Researcher: A small target with acidic side chains, oily ones and backbone polar groups poses a chemical problem: a binder must cover nonpolar surface without stranding hydrogen-bonding partners. Ours is a DUF1508 domain-containing protein from Microbacteriaceae, possibly just one domain of it.

The target sequence is: MVTMTELFFLVDAGEGRWYVRHQLTDEPAGSILRTSRGYALMNTEKRPLGTYDTIADALRSLYATV

The starting nanobody is: QVQLQESGGGLVQAGGSLRLSCAASGSIDSIKATGWYRQAPGKEREFVAGITSFRRTNYADSVKGRFTISRDNDTVYLQMNSLKPEDTAVYYCAANELPFLPVADDVDYWGQGTQVTVSS

The predicted pose of the binder on its target:
């Protein structure tokens, strides 16, 4: 099983935005937006998955859905 | 612990090139991403480029097409071409135990910095 540290990486999209991609396939896995309340995580269908204090927490939550 | 040592900074004319190096030592098996940040006077430290243990690369928009990050074992390189005066900054090597370098607050290890000055 691929661990969280091996599953995803981030692509900087500028202006407090990042695309989340799968490390092995480079396929889309979601996105993250910095907001005044924290880091908002969305899946590939642009559905919100939550807002987190750190990007690492957002990725841990995304990992739990796969 | 991890120590990061930068080298290769200096003064260069606009349009010129420099290559920065970051040598990592210590407990480096846990590092999943290494890369570069920079800080110009009066500005916040900003992401420049990163490379993961799976060799996935990521660049800030302001440097795409001009800078190339690469890794050879324990050393990460930043090849900087077509340098502009706005690239003038202290460049810091950064390393993380997660496979990304999204913001400075999440970086696990910092180098001491190397000055890059681009004159017109």

Modeller: All structures and binding effects here are computed, not measured. Numbering runs sequentially along each chain, without an antibody scheme. The starting nanobody has no reliably predicted position on the target.

Researcher: Which way does binding move with Thr57Lys in the binder's CDR2 and Leu98Arg in CDR3?

Modeller: Downward, in the prediction. Both mutations add long, positively charged side chains, but neither design docks convincingly, so no contacts explain the decline. The start remains the running best.

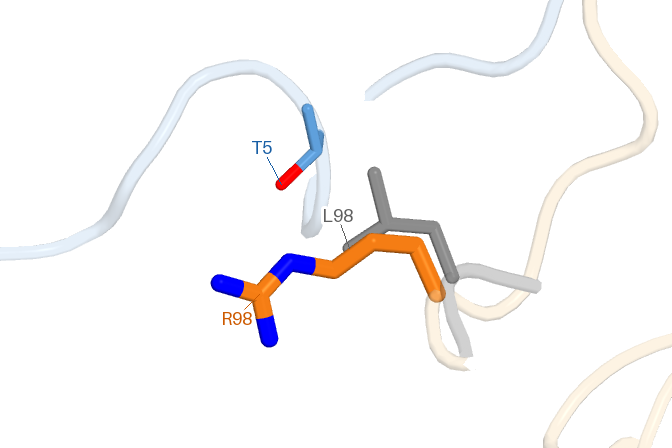
Leu98Arg near target Thr5, with the old binder laid onto the new pose; old side chains are gray, new ones orange and target residues blue. Throughout, dashed lines are the polar contacts of just the one model drawn; the text follows the consensus of the predictions, so the two can differ.

Researcher: Does Thr52Tyr in CDR2 improve complementarity?

Modeller: No, predicted binding worsens. A large aromatic ring replaces a compact hydroxyl-bearing side chain. Crowding is conceivable, but placement is uncertain before and after. Thr52 stays.

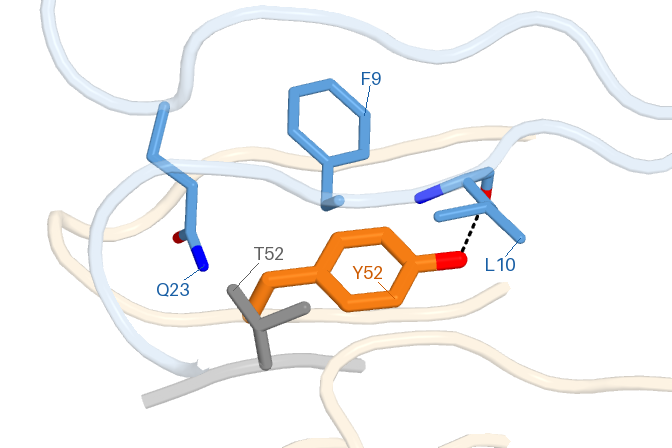
Thr52Tyr with target Phe9, Leu10 and Gln23.

Researcher: Is the Pro99Ser variant, in CDR3, expected to keep, gain or lose binding?

Modeller: It is expected to gain, and a credible pose emerges. Ser99 forms a backbone-to-backbone hydrogen bond with target Thr5, hydrogen-bonds to the backbone of Thr5 and Phe8, and rests against Glu6. Proline has neither an amide hydrogen nor a hydroxyl, so serine plausibly supplies donors that this stretch of backbone needs. This becomes the running best.

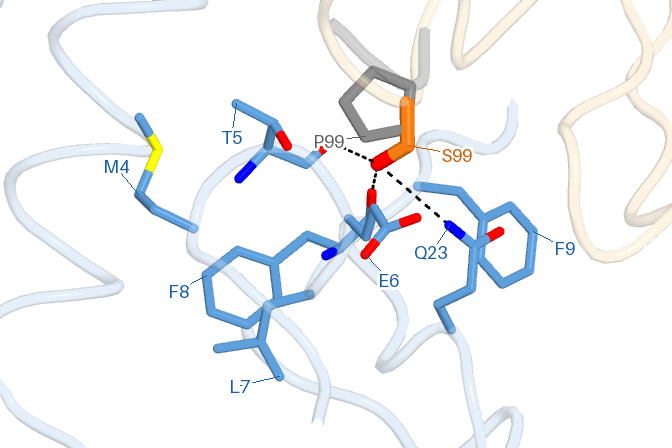
Pro99Ser with target Thr5, Glu6, Phe8 and their neighbours.

Researcher: Is Ile28Thr in CDR1 likely to make the binder stickier?

Modeller: No, predicted binding is about the same. Neither residue makes lasting contact with the target, which probably explains why the added polarity matters little. Ile28 stays.

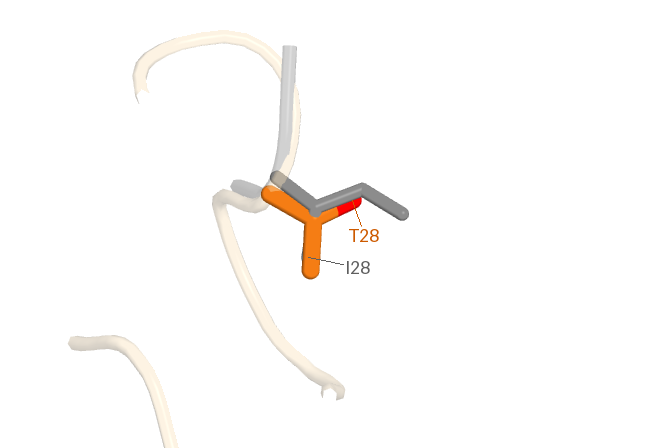
Ile28Thr, with no target residue near enough to draw.

Researcher: Would Phe54Gly with Arg56Ile, both in CDR2, mature affinity?

Modeller: No, predicted affinity erodes sharply. Phe54 lies against target Glu6, Gln23 and Leu24. Arg56 lies along Phe9 and Asp26 and hydrogen-bonds to the backbone of Gln23 and Leu24. Glycine removes the ring, isoleucine removes the side-chain donors, and the variant has no dependable pose. Either mutation could be responsible, and both are discarded.

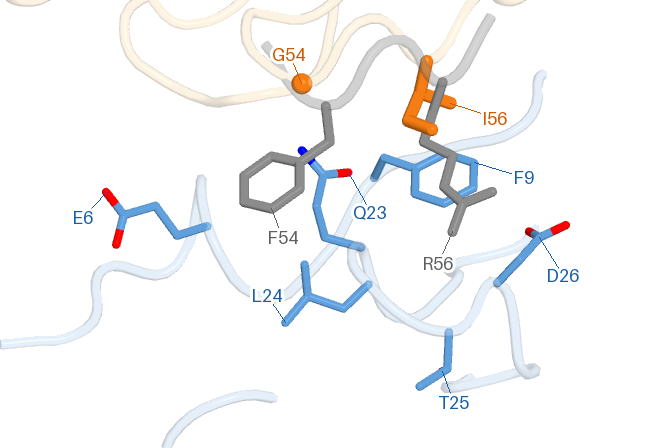
Phe54Gly and Arg56Ile with target Glu6, Phe9, Gln23, Leu24 and Asp26.

Researcher: In which direction does Asn58Pro in CDR2 take binding?

Modeller: Downward, as modelled. Asn58 hydrogen-bonds to the backbone of target Leu10 and Asp12 and sits against Val11 and Asp12. With proline, docking becomes uncertain. Its ring cannot donate hydrogen bonds and constrains the binder's backbone, probably a poor match for the edge of a target strand. Asn58 stays.

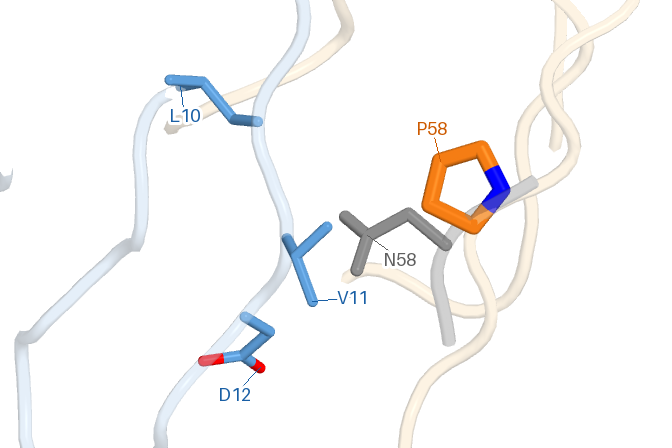
Asn58Pro with target Leu10, Val11 and Asp12.

Researcher: Does Thr52Gln give a better fit?

Modeller: No, predicted binding is far worse. Thr52 hydrogen-bonds to target Gln23, whereas the variant finds no clear placement. Glutamine can also hydrogen-bond, but reaches farther. Together with the tyrosine result, this suggests that the position needs a short side chain, so threonine is kept.

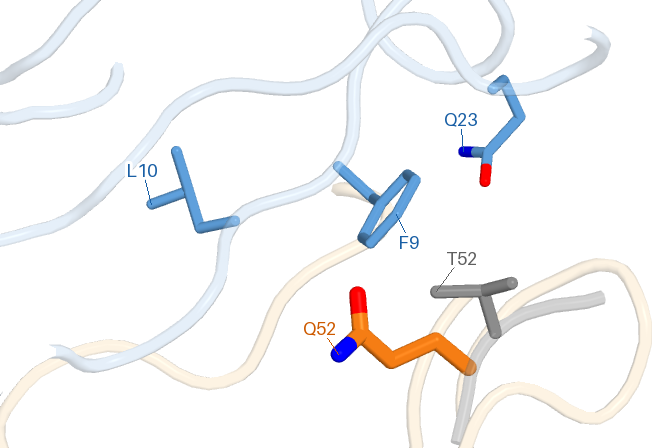
Thr52Gln with target Phe9, Leu10 and Gln23.

Researcher: Should Val103Asn in CDR3 keep, gain or lose binding?

Modeller: It is predicted to lose binding, along with a trustworthy pose. Val103 only grazes target Trp18 and Tyr39. A polar amide may suit those aromatic neighbours less well, though such light contact is a thin explanation. Valine stays.

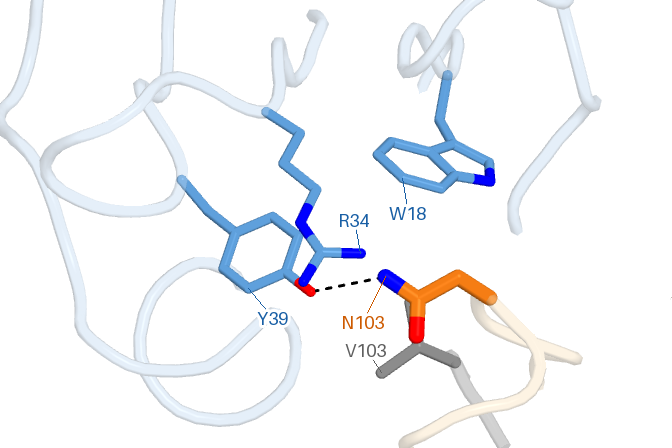
Val103Asn with target Trp18, Arg34 and Tyr39.

Researcher: Do Lys32Asn in CDR1 and Val103Ile make the binder stickier?

Modeller: No, likely less sticky, according to the prediction. Lys32 lies against target Glu6 and forms a salt bridge with it, which neutral asparagine cannot do. Isoleucine adds bulk where valine brushes Trp18 and Tyr39. The pose becomes unreliable, and the two effects cannot be separated. Neither mutation is kept.

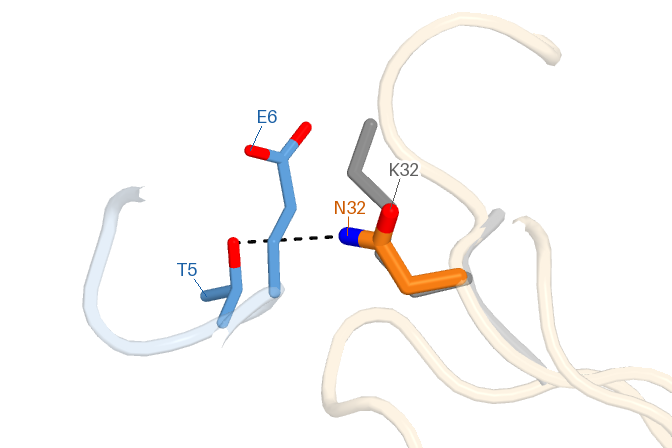
Lys32Asn with target Thr5 and Glu6.

Researcher: Would Lys32Asn with Thr52Ser count as affinity-maturing?

Modeller: No, computed affinity falls steeply and no firm pose remains. The charge pairing with target Glu6 is again removed. Serine retains a hydroxyl but lacks the methyl group that may orient threonine toward Gln23. The larger drop hints that this methyl matters, although neither mutation is isolated. The running best stands.

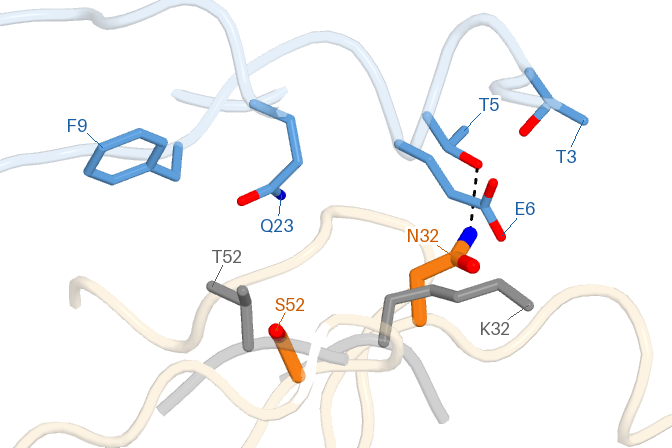
Lys32Asn and Thr52Ser with target Thr5, Glu6, Phe9 and Gln23.

Researcher: Where does binding go with Asn58Gln and the CDR3 mutation Phe100Asp?

Modeller: Far downward, in the prediction, with no settled pose. Phe100 nestles against target Leu10, Ile55, Ala56 and Leu59, a nonpolar patch joining a strand and a helix, where burying a carboxylate should be costly. Glutamine also lengthens the side chain that meets the backbone of Leu10 and Asp12. Both may contribute, and neither is carried forward.

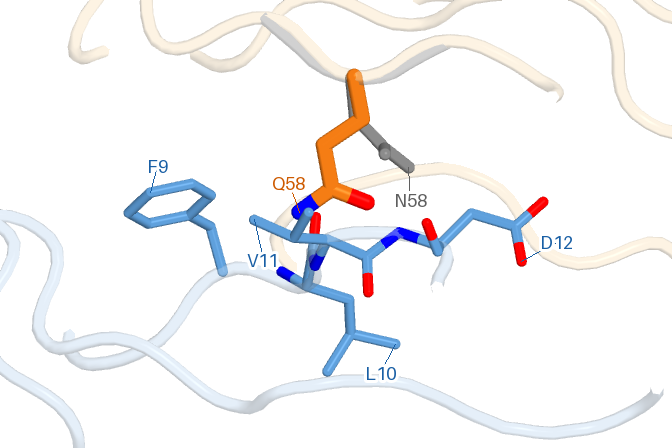
Asn58Gln with target Phe9, Leu10, Val11 and Asp12, the variant laid onto the earlier design's pose.

Researcher: Does Ser99Arg improve complementarity?

Modeller: No, modelled binding worsens greatly. Serine's hydrogen bonds to the backbone of target Thr5 and Phe8 give way to uncertain docking. Arginine has donors and could in principle pair with nearby Glu6, but it is probably too large for such a close approach. Serine stays.

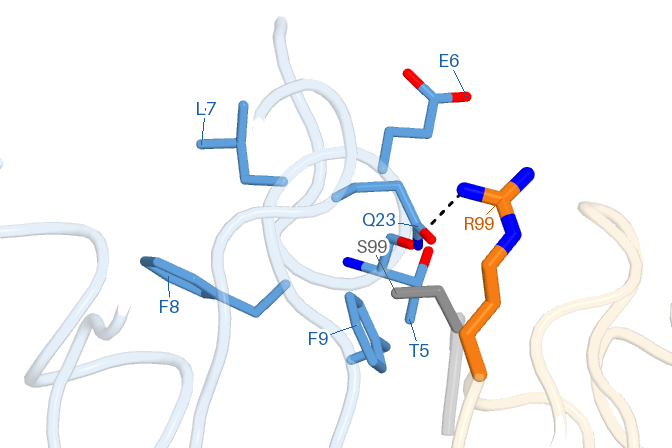
Ser99Arg with target Thr5, Glu6, Phe8 and their neighbours.

Researcher: Is Phe54Leu with Ser99Pro expected to keep, gain or lose binding?

Modeller: It is expected to lose binding. Leucine trims the side chain facing target Glu6, Gln23 and Leu24, while proline removes the donors facing Thr5 and Phe8. Placement is doubtful again, as in the earlier Pro99 designs. That makes proline the suspect, though this pair cannot prove it. The variant is set aside.

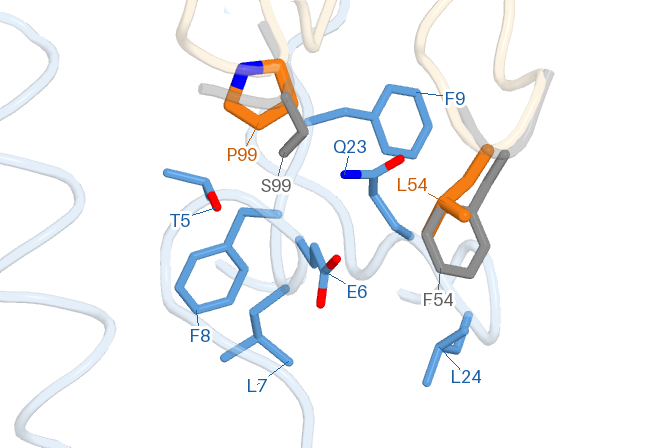
Phe54Leu and Ser99Pro with target Thr5, Glu6, Phe8, Gln23 and Leu24.

Researcher: Is Phe54Leu with Pro102Ser, in CDR3, likely to be stickier?

Modeller: Yes, it is predicted to be stickier. Of phenylalanine's target partners, Leu54 retains only Gln23. Pro102 has no persistent contact, while Ser102 lightly meets target Leu10, Trp18 and Ile55. Binder Thr52 also gains packing against Gln23, and Asn58 against Leu10. A smaller side chain and a freer loop may let the binder settle differently, but neither mutation can claim the gain alone. Both enter the running best.

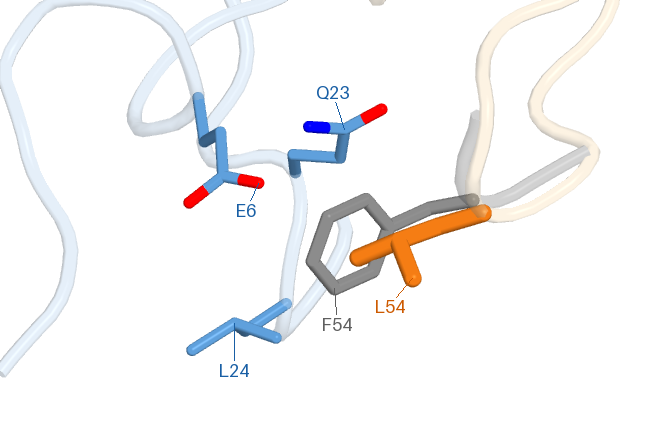
Phe54Leu with target Glu6, Gln23 and Leu24.

Researcher: Would Asn58Ser mature affinity?

Modeller: Yes, predicted affinity improves. Asn58 hydrogen-bonds to the backbone of target Leu10 and Asp12 and now presses on Leu10 and Val11. Serine keeps only the bond to Asp12, so the contacts do not explain the gain. A smaller polar residue may fit beside the strand with less strain while still offering the donor that proline lacks. Ser58 joins the running best.

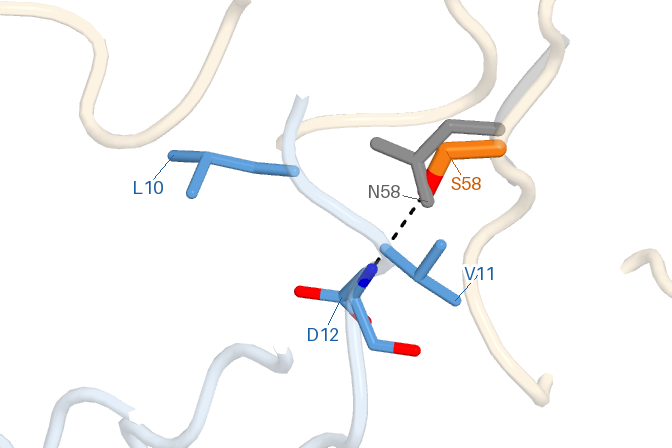
Asn58Ser with target Leu10, Val11 and Asp12.

Researcher: Which way does binding shift with Leu54Asn and Tyr59His, both in CDR2?

Modeller: Downward, as computed. Position 54 still lies against target Gln23, and position 59 still skims Asp12. Both replacements are more polar and may be costlier to strip of water, but the unchanged contacts leave the cause open. Neither is kept.

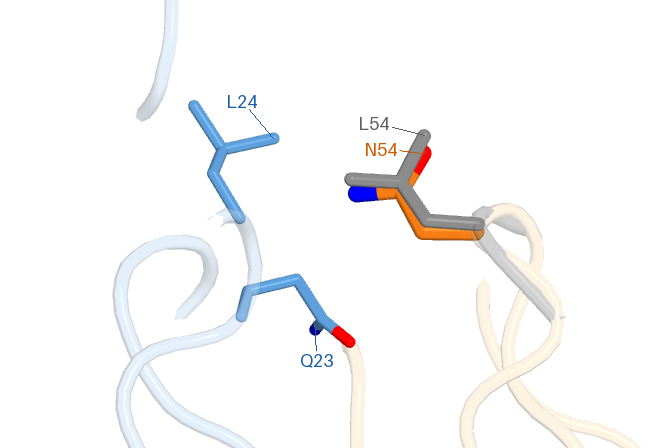
Leu54Asn with target Gln23 and Leu24.

Researcher: Which design is best overall?

Modeller: The one carrying Phe54Leu, Asn58Ser, Pro99Ser and Pro102Ser. It is predicted to bind far better than the start, with moderate confidence in its interface.

Its sequence is: QVQLQESGGGLVQAGGSLRLSCAASGSIDSIKATGWYRQAPGKEREFVAGITSLRRTSYADSVKGRFTISRDNDTVYLQMNSLKPEDTAVYYCAANELSFLSVADDVDYWGQGTQVTVSS

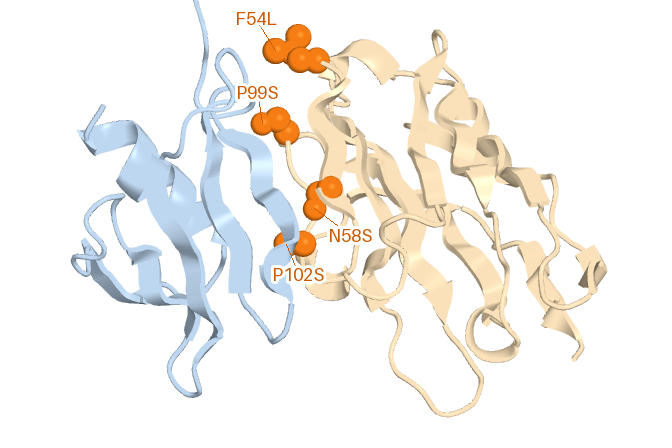
The final complex, with the target pale blue, the binder pale orange and side chains that differ from the start as orange spheres.

Researcher: What does this target want from a binder?

Modeller: The predictions favor compact polar residues at close approaches: binder Ser99 against the backbone of target Thr5 and Phe8, Ser58 against the backbone of Asp12, and Thr52 beside Gln23. Binder Arg56 supplies longer-reaching donors to the backbone of Gln23 and Leu24, and Lys32 offers a positive side chain near Glu6, although its salt bridge is absent from the final model.

Nonpolar packing complements these bonds. Binder Phe100 covers target Phe9, Leu10, Ile55, Ala56 and Leu59, Leu98 meets Met4 and Thr5, and Leu54 meets Gln23. Binder Val103 and Ser102 lie against Trp18, and framework Phe47 against Asp12. Support for positions 32, 54, 56, 98, 100 and 102 comes from contacts and paired mutations, so it is less certain.

The predictions argue against proline at binder positions 58 and 99, long or bulky side chains at 52 and 99, asparagine at 103 and, more tentatively, a charge at 100.